Editing a nanobody against an Aureispira nuclear transport factor 2 family protein

The nanobody covers a mostly helical patch where charged side chains surround a small hydrophobic surface. The target is a nuclear transport factor 2 family protein from unclassified Aureispira.

Target sequence: MNTKEFALKWIKSWNSHDLEDILNHYSEDIEITTPMIKLAGGINTGTLKGKTAVAAYWKKALEKIPDLHFELLEITESVHSIALYYKSVMNKKSIEVMFFNKEGKVNKVIAHYTS

Starting nanobody: QVQLVESGGGLVQAGDSLRLSCAASGRPVSDFSMGWFRQALGKEREFVAVILRFSGKTYYTDSVKGRFTISRDNAKNTVYLQMNSLKPEDTAVYYCARIERFSREDLYNLRILAYWGQGTQVTVSS

Predicted complex (target, then binder):
Amino acid sequence: MNTKEFALKWIKSWNSHDLEDILNHYSEDIEITTPMIKLAGGINTGTLKGKTAVAAYWKKALEKIPDLHFELLEITESVHSIALYYKSVMNKKSIEVMFFNKEGKVNKVIAHYTS
Amino acid sequence: QVQLVESGGGLVQAGDSLRLSCAASGRPVSDFSMGWFRQALGKEREFVAVILRFSGKTYYTDSVKGRFTISRDNAKNTVYLQMNSLKPEDTAVYYCARIERFSREDLYNLRILAYWGQGTQVTVSS
């Protein structure tokens, strides 16, 4: 897998606000853990499971932030994962760790944000 | 076993309206981008309309824009194509499709992975 090519496509999909392109990076069984889910959705664990639930959350996020724009800062990689460091929303930076399944789709995400 | 069953076709006059239905069994229509395609006698199957899985956005081929409307009812597991101001050029077998991978370029180039219904005939006389 070309991790830089993936990261650039991922950033492009978010900056285009194209929900179908964004979700195409992910598996149906995706699990996403992020503090932003607790703030936006009221989910105590901060984890969403399943592509349908994640899509609903992100649809709302894109509606609330119509000027959403991510800027990639750095990429690091491991055997079956990458970490993206990027400028996110609300003047925060994120480190987002993404794990890939055998089909090359993201099936687990752990997102971190600056305070 | 997934089945897509089209209905609502028939013989109508130019200027008339028809509503096609696509009833799905098995997995919900909300799990897929859903489309309508058509094939006139002696021609290749062509894209008509699509409704996207996640955004709910719709796209149409140029010749039907403003006349046709795709919609879905997730509770009834059904996709519709409302066809207004029908023209003889709309005469075709209309197919409902479950689209596995969406790209607007792929739709026009027919490079989609899709599961198809058996089709319903629409005939528009002048």

All structures and binding changes here are computed, not measured. Numbering is sequential along each chain, with no antibody scheme. Each mutant is made from the best nanobody so far, called the working design.

1. Where does L52I/R53S/F54S stand against the starting design? In CDR2, Leu52 rests against target Glu20 and Arg53 forms a salt bridge with target Glu28. Phe54 covers target Leu19, Glu20, Leu23, Lys51 and Ala55, with a backbone hydrogen bond to Glu20.

Result: Far behind in predicted binding. No reliable pose emerges, probably because serines replace neither the charge nor the ring.

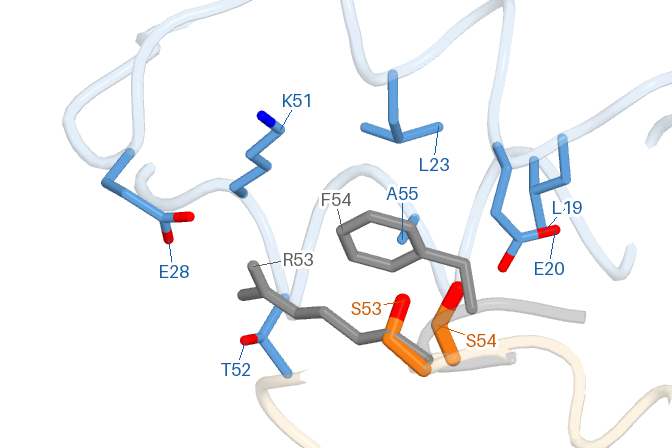
F54S/R53S overlaid on the earlier pose, with old side chains gray, new ones orange and target residues, including Leu19, Glu20 and Glu28, blue. Here and below, any dashes link polar atoms that lie close in one sampled model; the text follows the consensus of the predictions, so the two can differ.

2. What effect does R101D/S103N have? Neither Arg101 nor Ser103, both in CDR3, touches the target steadily.

Result: Neutral, with predicted binding about the same. The new residues make no lasting contact either, which may explain why. The edits are not kept.

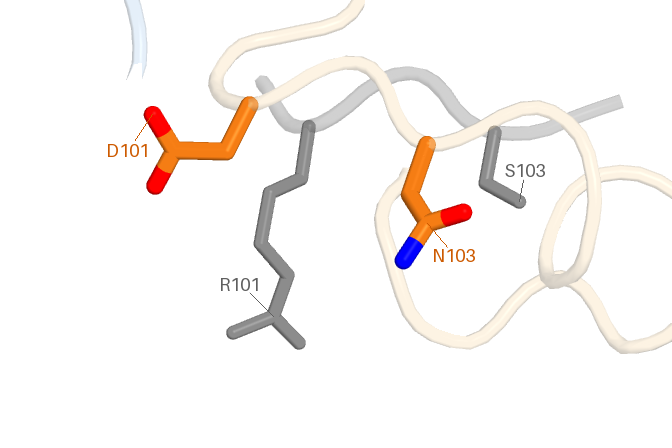
R101D/S103N, with no target residue near enough to draw.

3. Is F54Y/S55T expected to hold the target more firmly? Phe54 occupies the hydrophobic patch, and neighbouring Ser55 hydrogen-bonds to target Glu20 through backbone and side chain.

Result: No, far less firmly in the prediction, and without a dependable pose. The added hydroxyl or methyl may crowd a close fit.

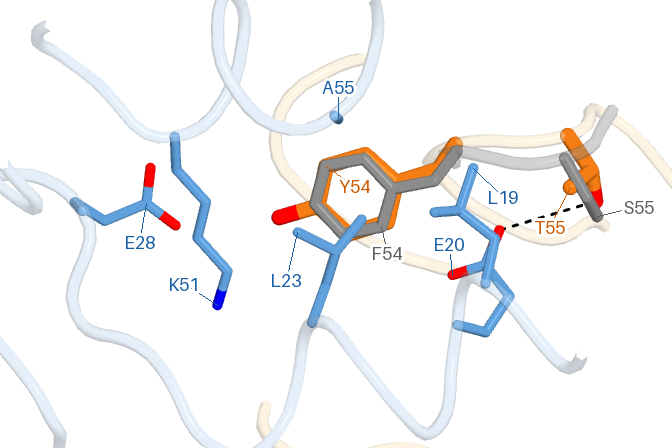
F54Y/S55T beside target Leu19, Glu20 and Leu23.

4. Where does R101D/L110G/L113P stand? Arg101, Leu110 and Leu113, all in CDR3, lack steady target contacts.

Result: Far ahead in predicted binding, and it becomes the working design. Asp101 forms salt bridges with target Lys51 and Lys105 and lies against target Asn24, to which Asp101 and Phe102 both gain backbone hydrogen bonds. Gly110 and Pro113 stay off the target. Since Asp101 found no partner in mutant 2, they may reshape the loop to bring it within reach, though no edit is isolated.

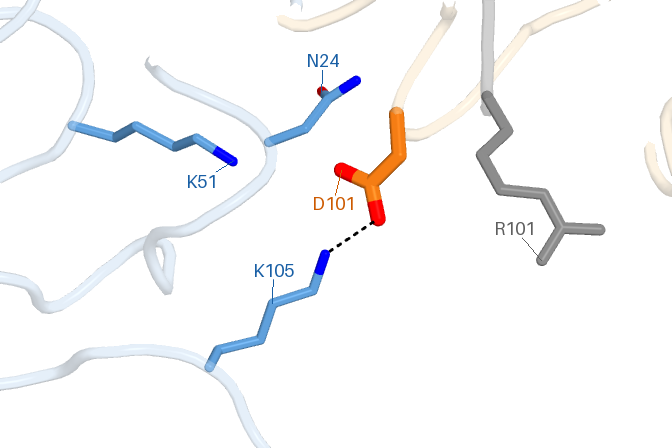
R101D with target Asn24, Lys51 and Lys105.

5. How does L52S/S55A/R104T affect binding? Leu52 and Ser55 contact target Glu20, while CDR3's Arg104 grazes target Asp18 and Asp21.

Result: Unfavourably, with a large predicted loss. Ser52 hydrogen-bonds to target Glu20, Thr104 to target Asp21, and the nanobody's Ala55 meets target Lys59. Nanobody Lys57 and Tyr59 also engage target Asp18. However, positions 53 to 55 lose their hydrogen bonds to Glu20, and Phe54 leaves target Leu19, which probably outweighs the gains.

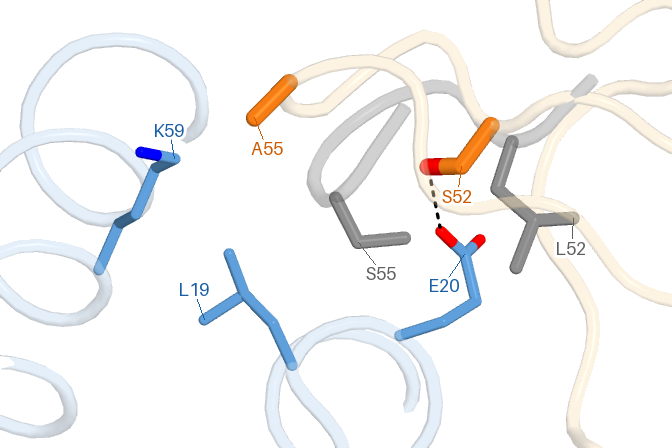
S55A/L52S with target Leu19, Glu20 and Lys59.

6. Is F54A/S55G/F102A predicted to hold the target more firmly? Phe54 covers the hydrophobic patch, Ser55 bonds to target Glu20, and Phe102 has a backbone hydrogen bond to target Asn24.

Result: No, far less firmly, as modelled. The nanobody cannot be placed with confidence. Trimming these side chains likely removes packing and loosens CDR2.

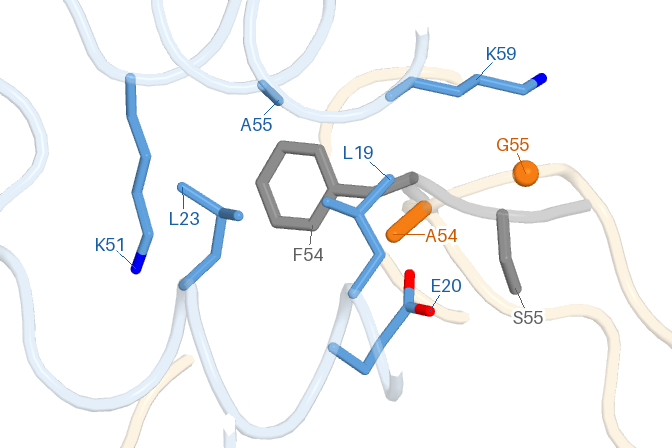
F54A/S55G overlaid on the earlier pose, near target Leu19, Glu20 and Leu23.

7. Where does S55T/D101L/S103Y rank? Ser55 bonds to target Glu20, Asp101 engages target Asn24, Lys51 and Lys105, and Ser103 brushes target Asp21 and Asn24.

Result: Far behind the working design in the prediction. Thr55 keeps the Glu20 bonds and reaches target Leu19, while Leu101 and Tyr103 lean on Asn24. Losing the salt bridges is a likely cost, and Arg53 also loses a backbone bond to Glu20.

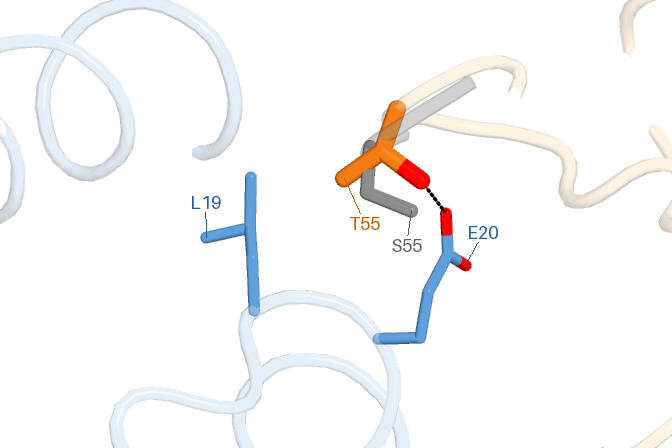
S55T with target Leu19 and Glu20.

8. What does F54L/S103N do to binding? Phe54 sits on the hydrophobic patch, and Ser103 skims target Asp21 and Asn24.

Result: Predicted binding suffers greatly, and the pose is uncertain. S103N was tolerated in mutant 2, albeit before CDR3 engaged, so suspicion falls on leucine replacing the broad, flat ring.

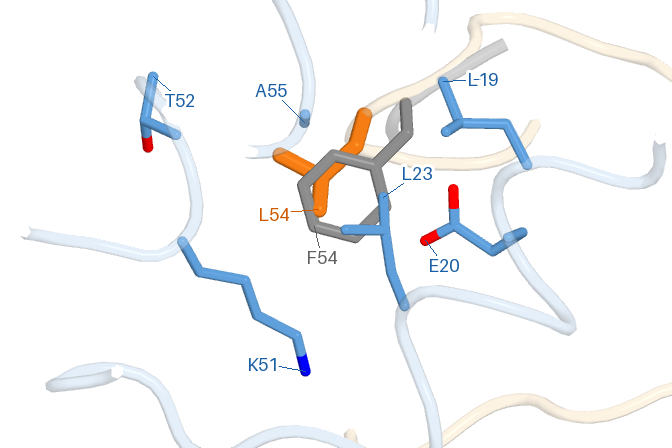
F54L among target Leu19, Leu23, Lys51 and Ala55.

9. Does R53D/F102I/S103T give a firmer computed hold? Arg53 pairs with target Glu28, hydrogen-bonds to target Glu20 and Thr52, and lies near the like-charged target Lys51. Phe102 bonds to target Asn24, which Ser103 lightly touches.

Result: No, a far weaker hold is predicted, with no trustworthy pose. Aspartate is short and may repel Glu28, though the CDR3 edits could contribute.

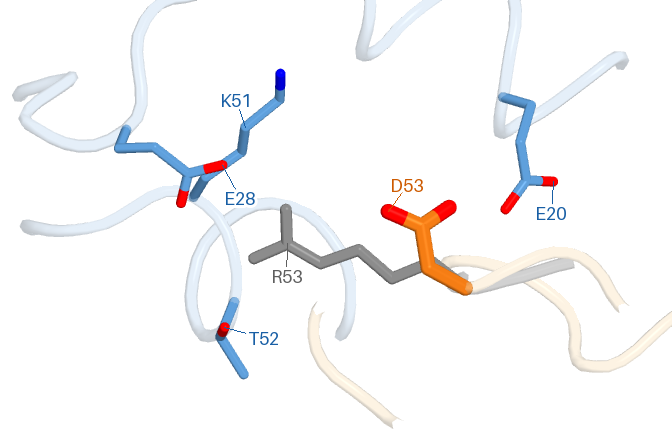
R53D overlaid on the earlier pose, with target Glu20, Glu28, Lys51 and Thr52.

10. How does R53E/S55E compare with the working design? Arg53 pairs with target Glu28, and both Arg53 and Ser55 bond to target Glu20.

Result: Far behind in computed binding, with no settled placement. The new acids would face target glutamates, so repulsion is plausible.

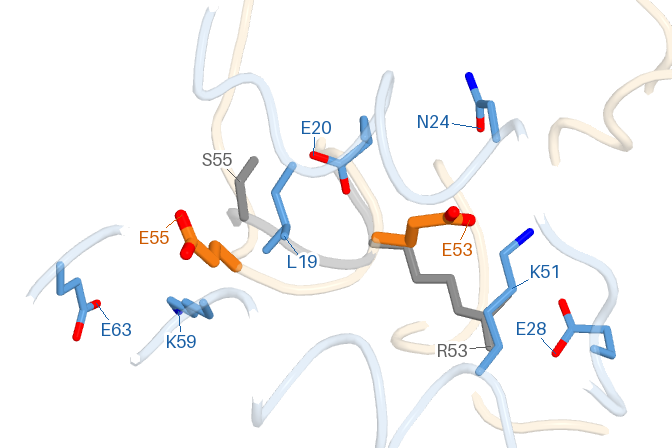
R53E/S55E overlaid on the earlier pose, near target Glu20, Glu28 and Lys51.

11. What is the effect of F54Y/S55T/D101R? Phe54 and Ser55 meet the target around Glu20, while Asp101 pairs with target Lys51 and Lys105.

Result: Strongly unfavourable in the prediction, which finds no convincing pose. This repeats mutant 3's edits and adds a positive charge that the lysines probably repel.

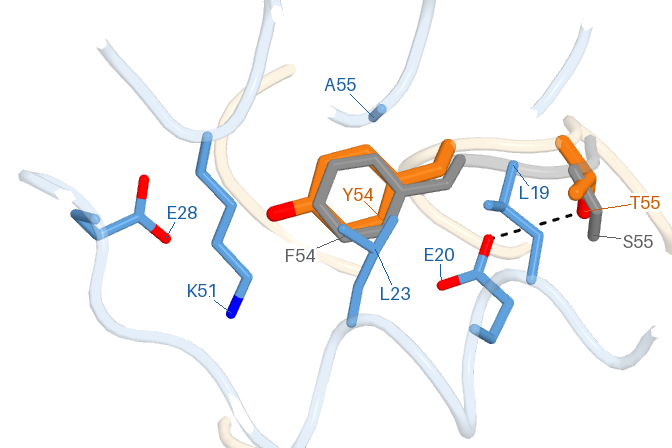
F54Y/S55T near target Glu20, Leu23 and Lys51.

12. Is R53K/D101G predicted to bind more firmly? Arg53 reaches target Glu20, Glu28 and Thr52, and Asp101 reaches target Asn24, Lys51 and Lys105.

Result: No, it is expected to bind far less firmly, and its pose is unresolved. Glycine cannot form salt bridges, and lysine keeps arginine's charge but perhaps not its hydrogen-bond geometry. Either edit could be responsible.

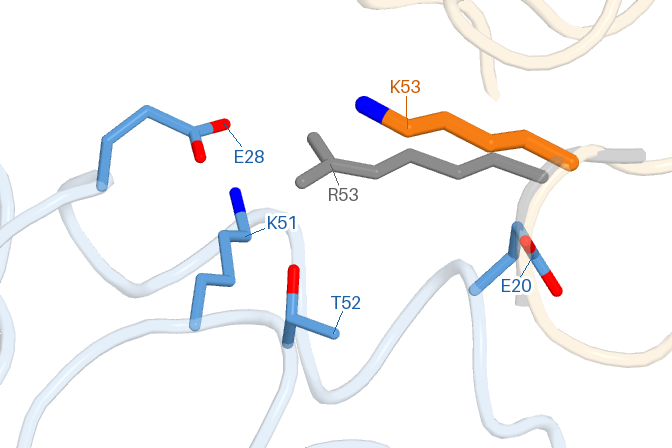
R53K with target Glu20, Glu28, Lys51 and Thr52.

13. Where does L52R/F54M/R104Y stand? Leu52 lies against target Glu20, Phe54 covers the hydrophobic patch, and Arg104 just reaches target Asp18 and Asp21.

Result: Far behind, as computed, and without a reliable pose. Flexible methionine may substitute poorly for the ring, and Arg52 may crowd the interface.

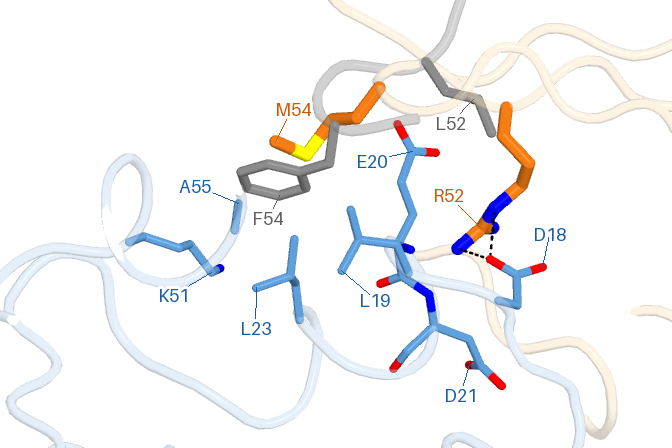
F54M/L52R near target Asp18, Leu19, Glu20 and Leu23.

14. How does F102S/S103Y change binding? Phe102 has a backbone bond to target Asn24, and Ser103 grazes target Asp21 and Asn24.

Result: Predicted binding suffers greatly. Ser102 scarcely reaches Asn24, and Tyr103 makes no steady contact. Asp101 loses its backbone bond to Asn24 and its bridge to target Lys105, suggesting that CDR3 shifts. A new backbone bond from Ser55 to target Lys59 apparently cannot compensate.

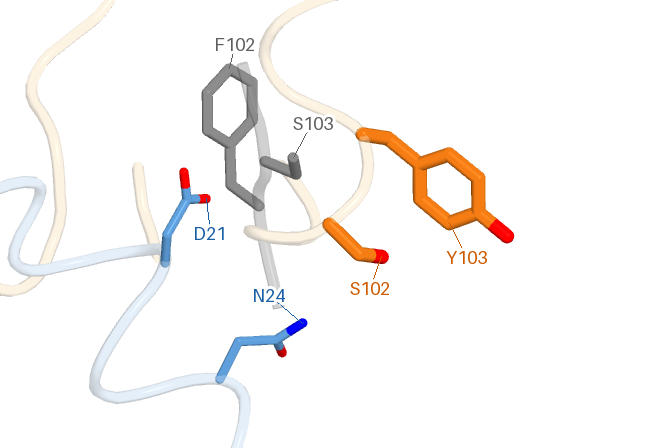
F102S/S103Y with target Asp21 and Asn24.

15. Is F54L/F102L expected to grip the target more firmly? Phe54 rests on the hydrophobic patch, and Phe102 bonds to target Asn24.

Result: No, far less firmly in the model, with no clear pose. F54L is shared with mutant 8, again implicating the loss of that ring.

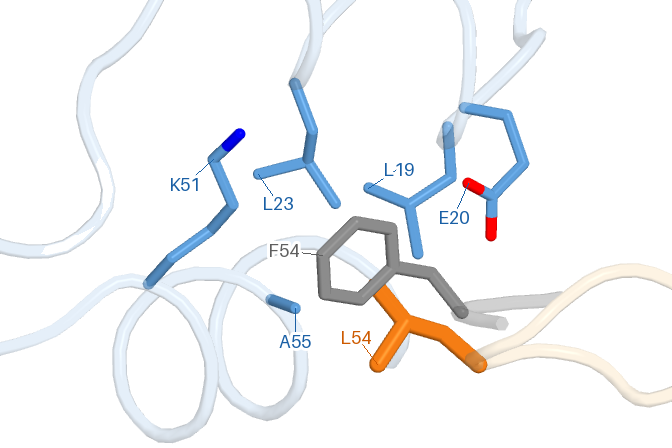
F54L beside target Leu19, Glu20 and Leu23.

16. Where does L52A/F102L stand? Leu52 touches target Glu20, and Phe102 has its backbone bond to target Asn24.

Result: Ahead in predicted binding, and it becomes the working design. Ala52 still touches Glu20. Leu102 keeps the Asn24 bond and also settles against Glu20, although Asp101 loses its backbone bond to Asn24. The smaller pair may fit better around Glu20, but neither edit is tested alone. This also points to F54L as mutant 15's main problem.

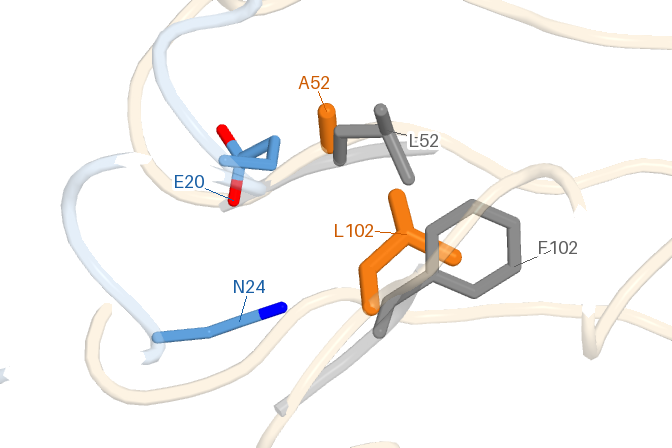
F102L/L52A with target Glu20 and Asn24.

The best design overall is mutant 16, carrying L52A/R101D/F102L/L110G/L113P. It is predicted to bind far better than the start, with a confidently modelled interface.

Final nanobody: QVQLVESGGGLVQAGDSLRLSCAASGRPVSDFSMGWFRQALGKEREFVAVIARFSGKTYYTDSVKGRFTISRDNAKNTVYLQMNSLKPEDTAVYYCARIEDLSREDLYNGRIPAYWGQGTQVTVSS

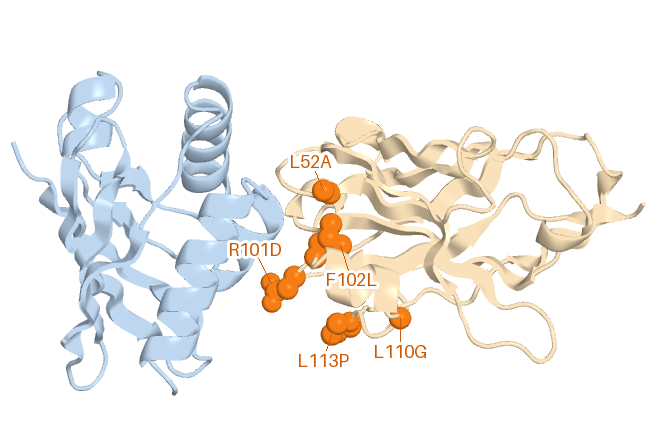
The whole final complex, with the target pale blue, the nanobody pale orange and side chains that differ from the start as orange spheres.

What does this target want from a binder? In CDR2, the predictions favour Phe54 on the hydrophobic patch, Arg53 reaching target Glu28 and Thr52, and a small, polar Ser55 beside target Glu20. Position 52 suits a nonpolar residue, with alanine sufficient.

In CDR3, they favour an acid at 101 facing the target's lysines and a hydrophobic residue at 102, such as leucine, that preserves the backbone bond to target Asn24. Arg104 ends up paired with target Asp18, while Gly110 and Pro113 may help indirectly through loop shape.

The predictions argue against replacing Phe54, even with tyrosine or leucine, placing acids at 53 or 55, removing the negative charge at 101, or trading CDR2's backbone bonds for contacts elsewhere. Because every mutant combines edits, these preferences remain inferences.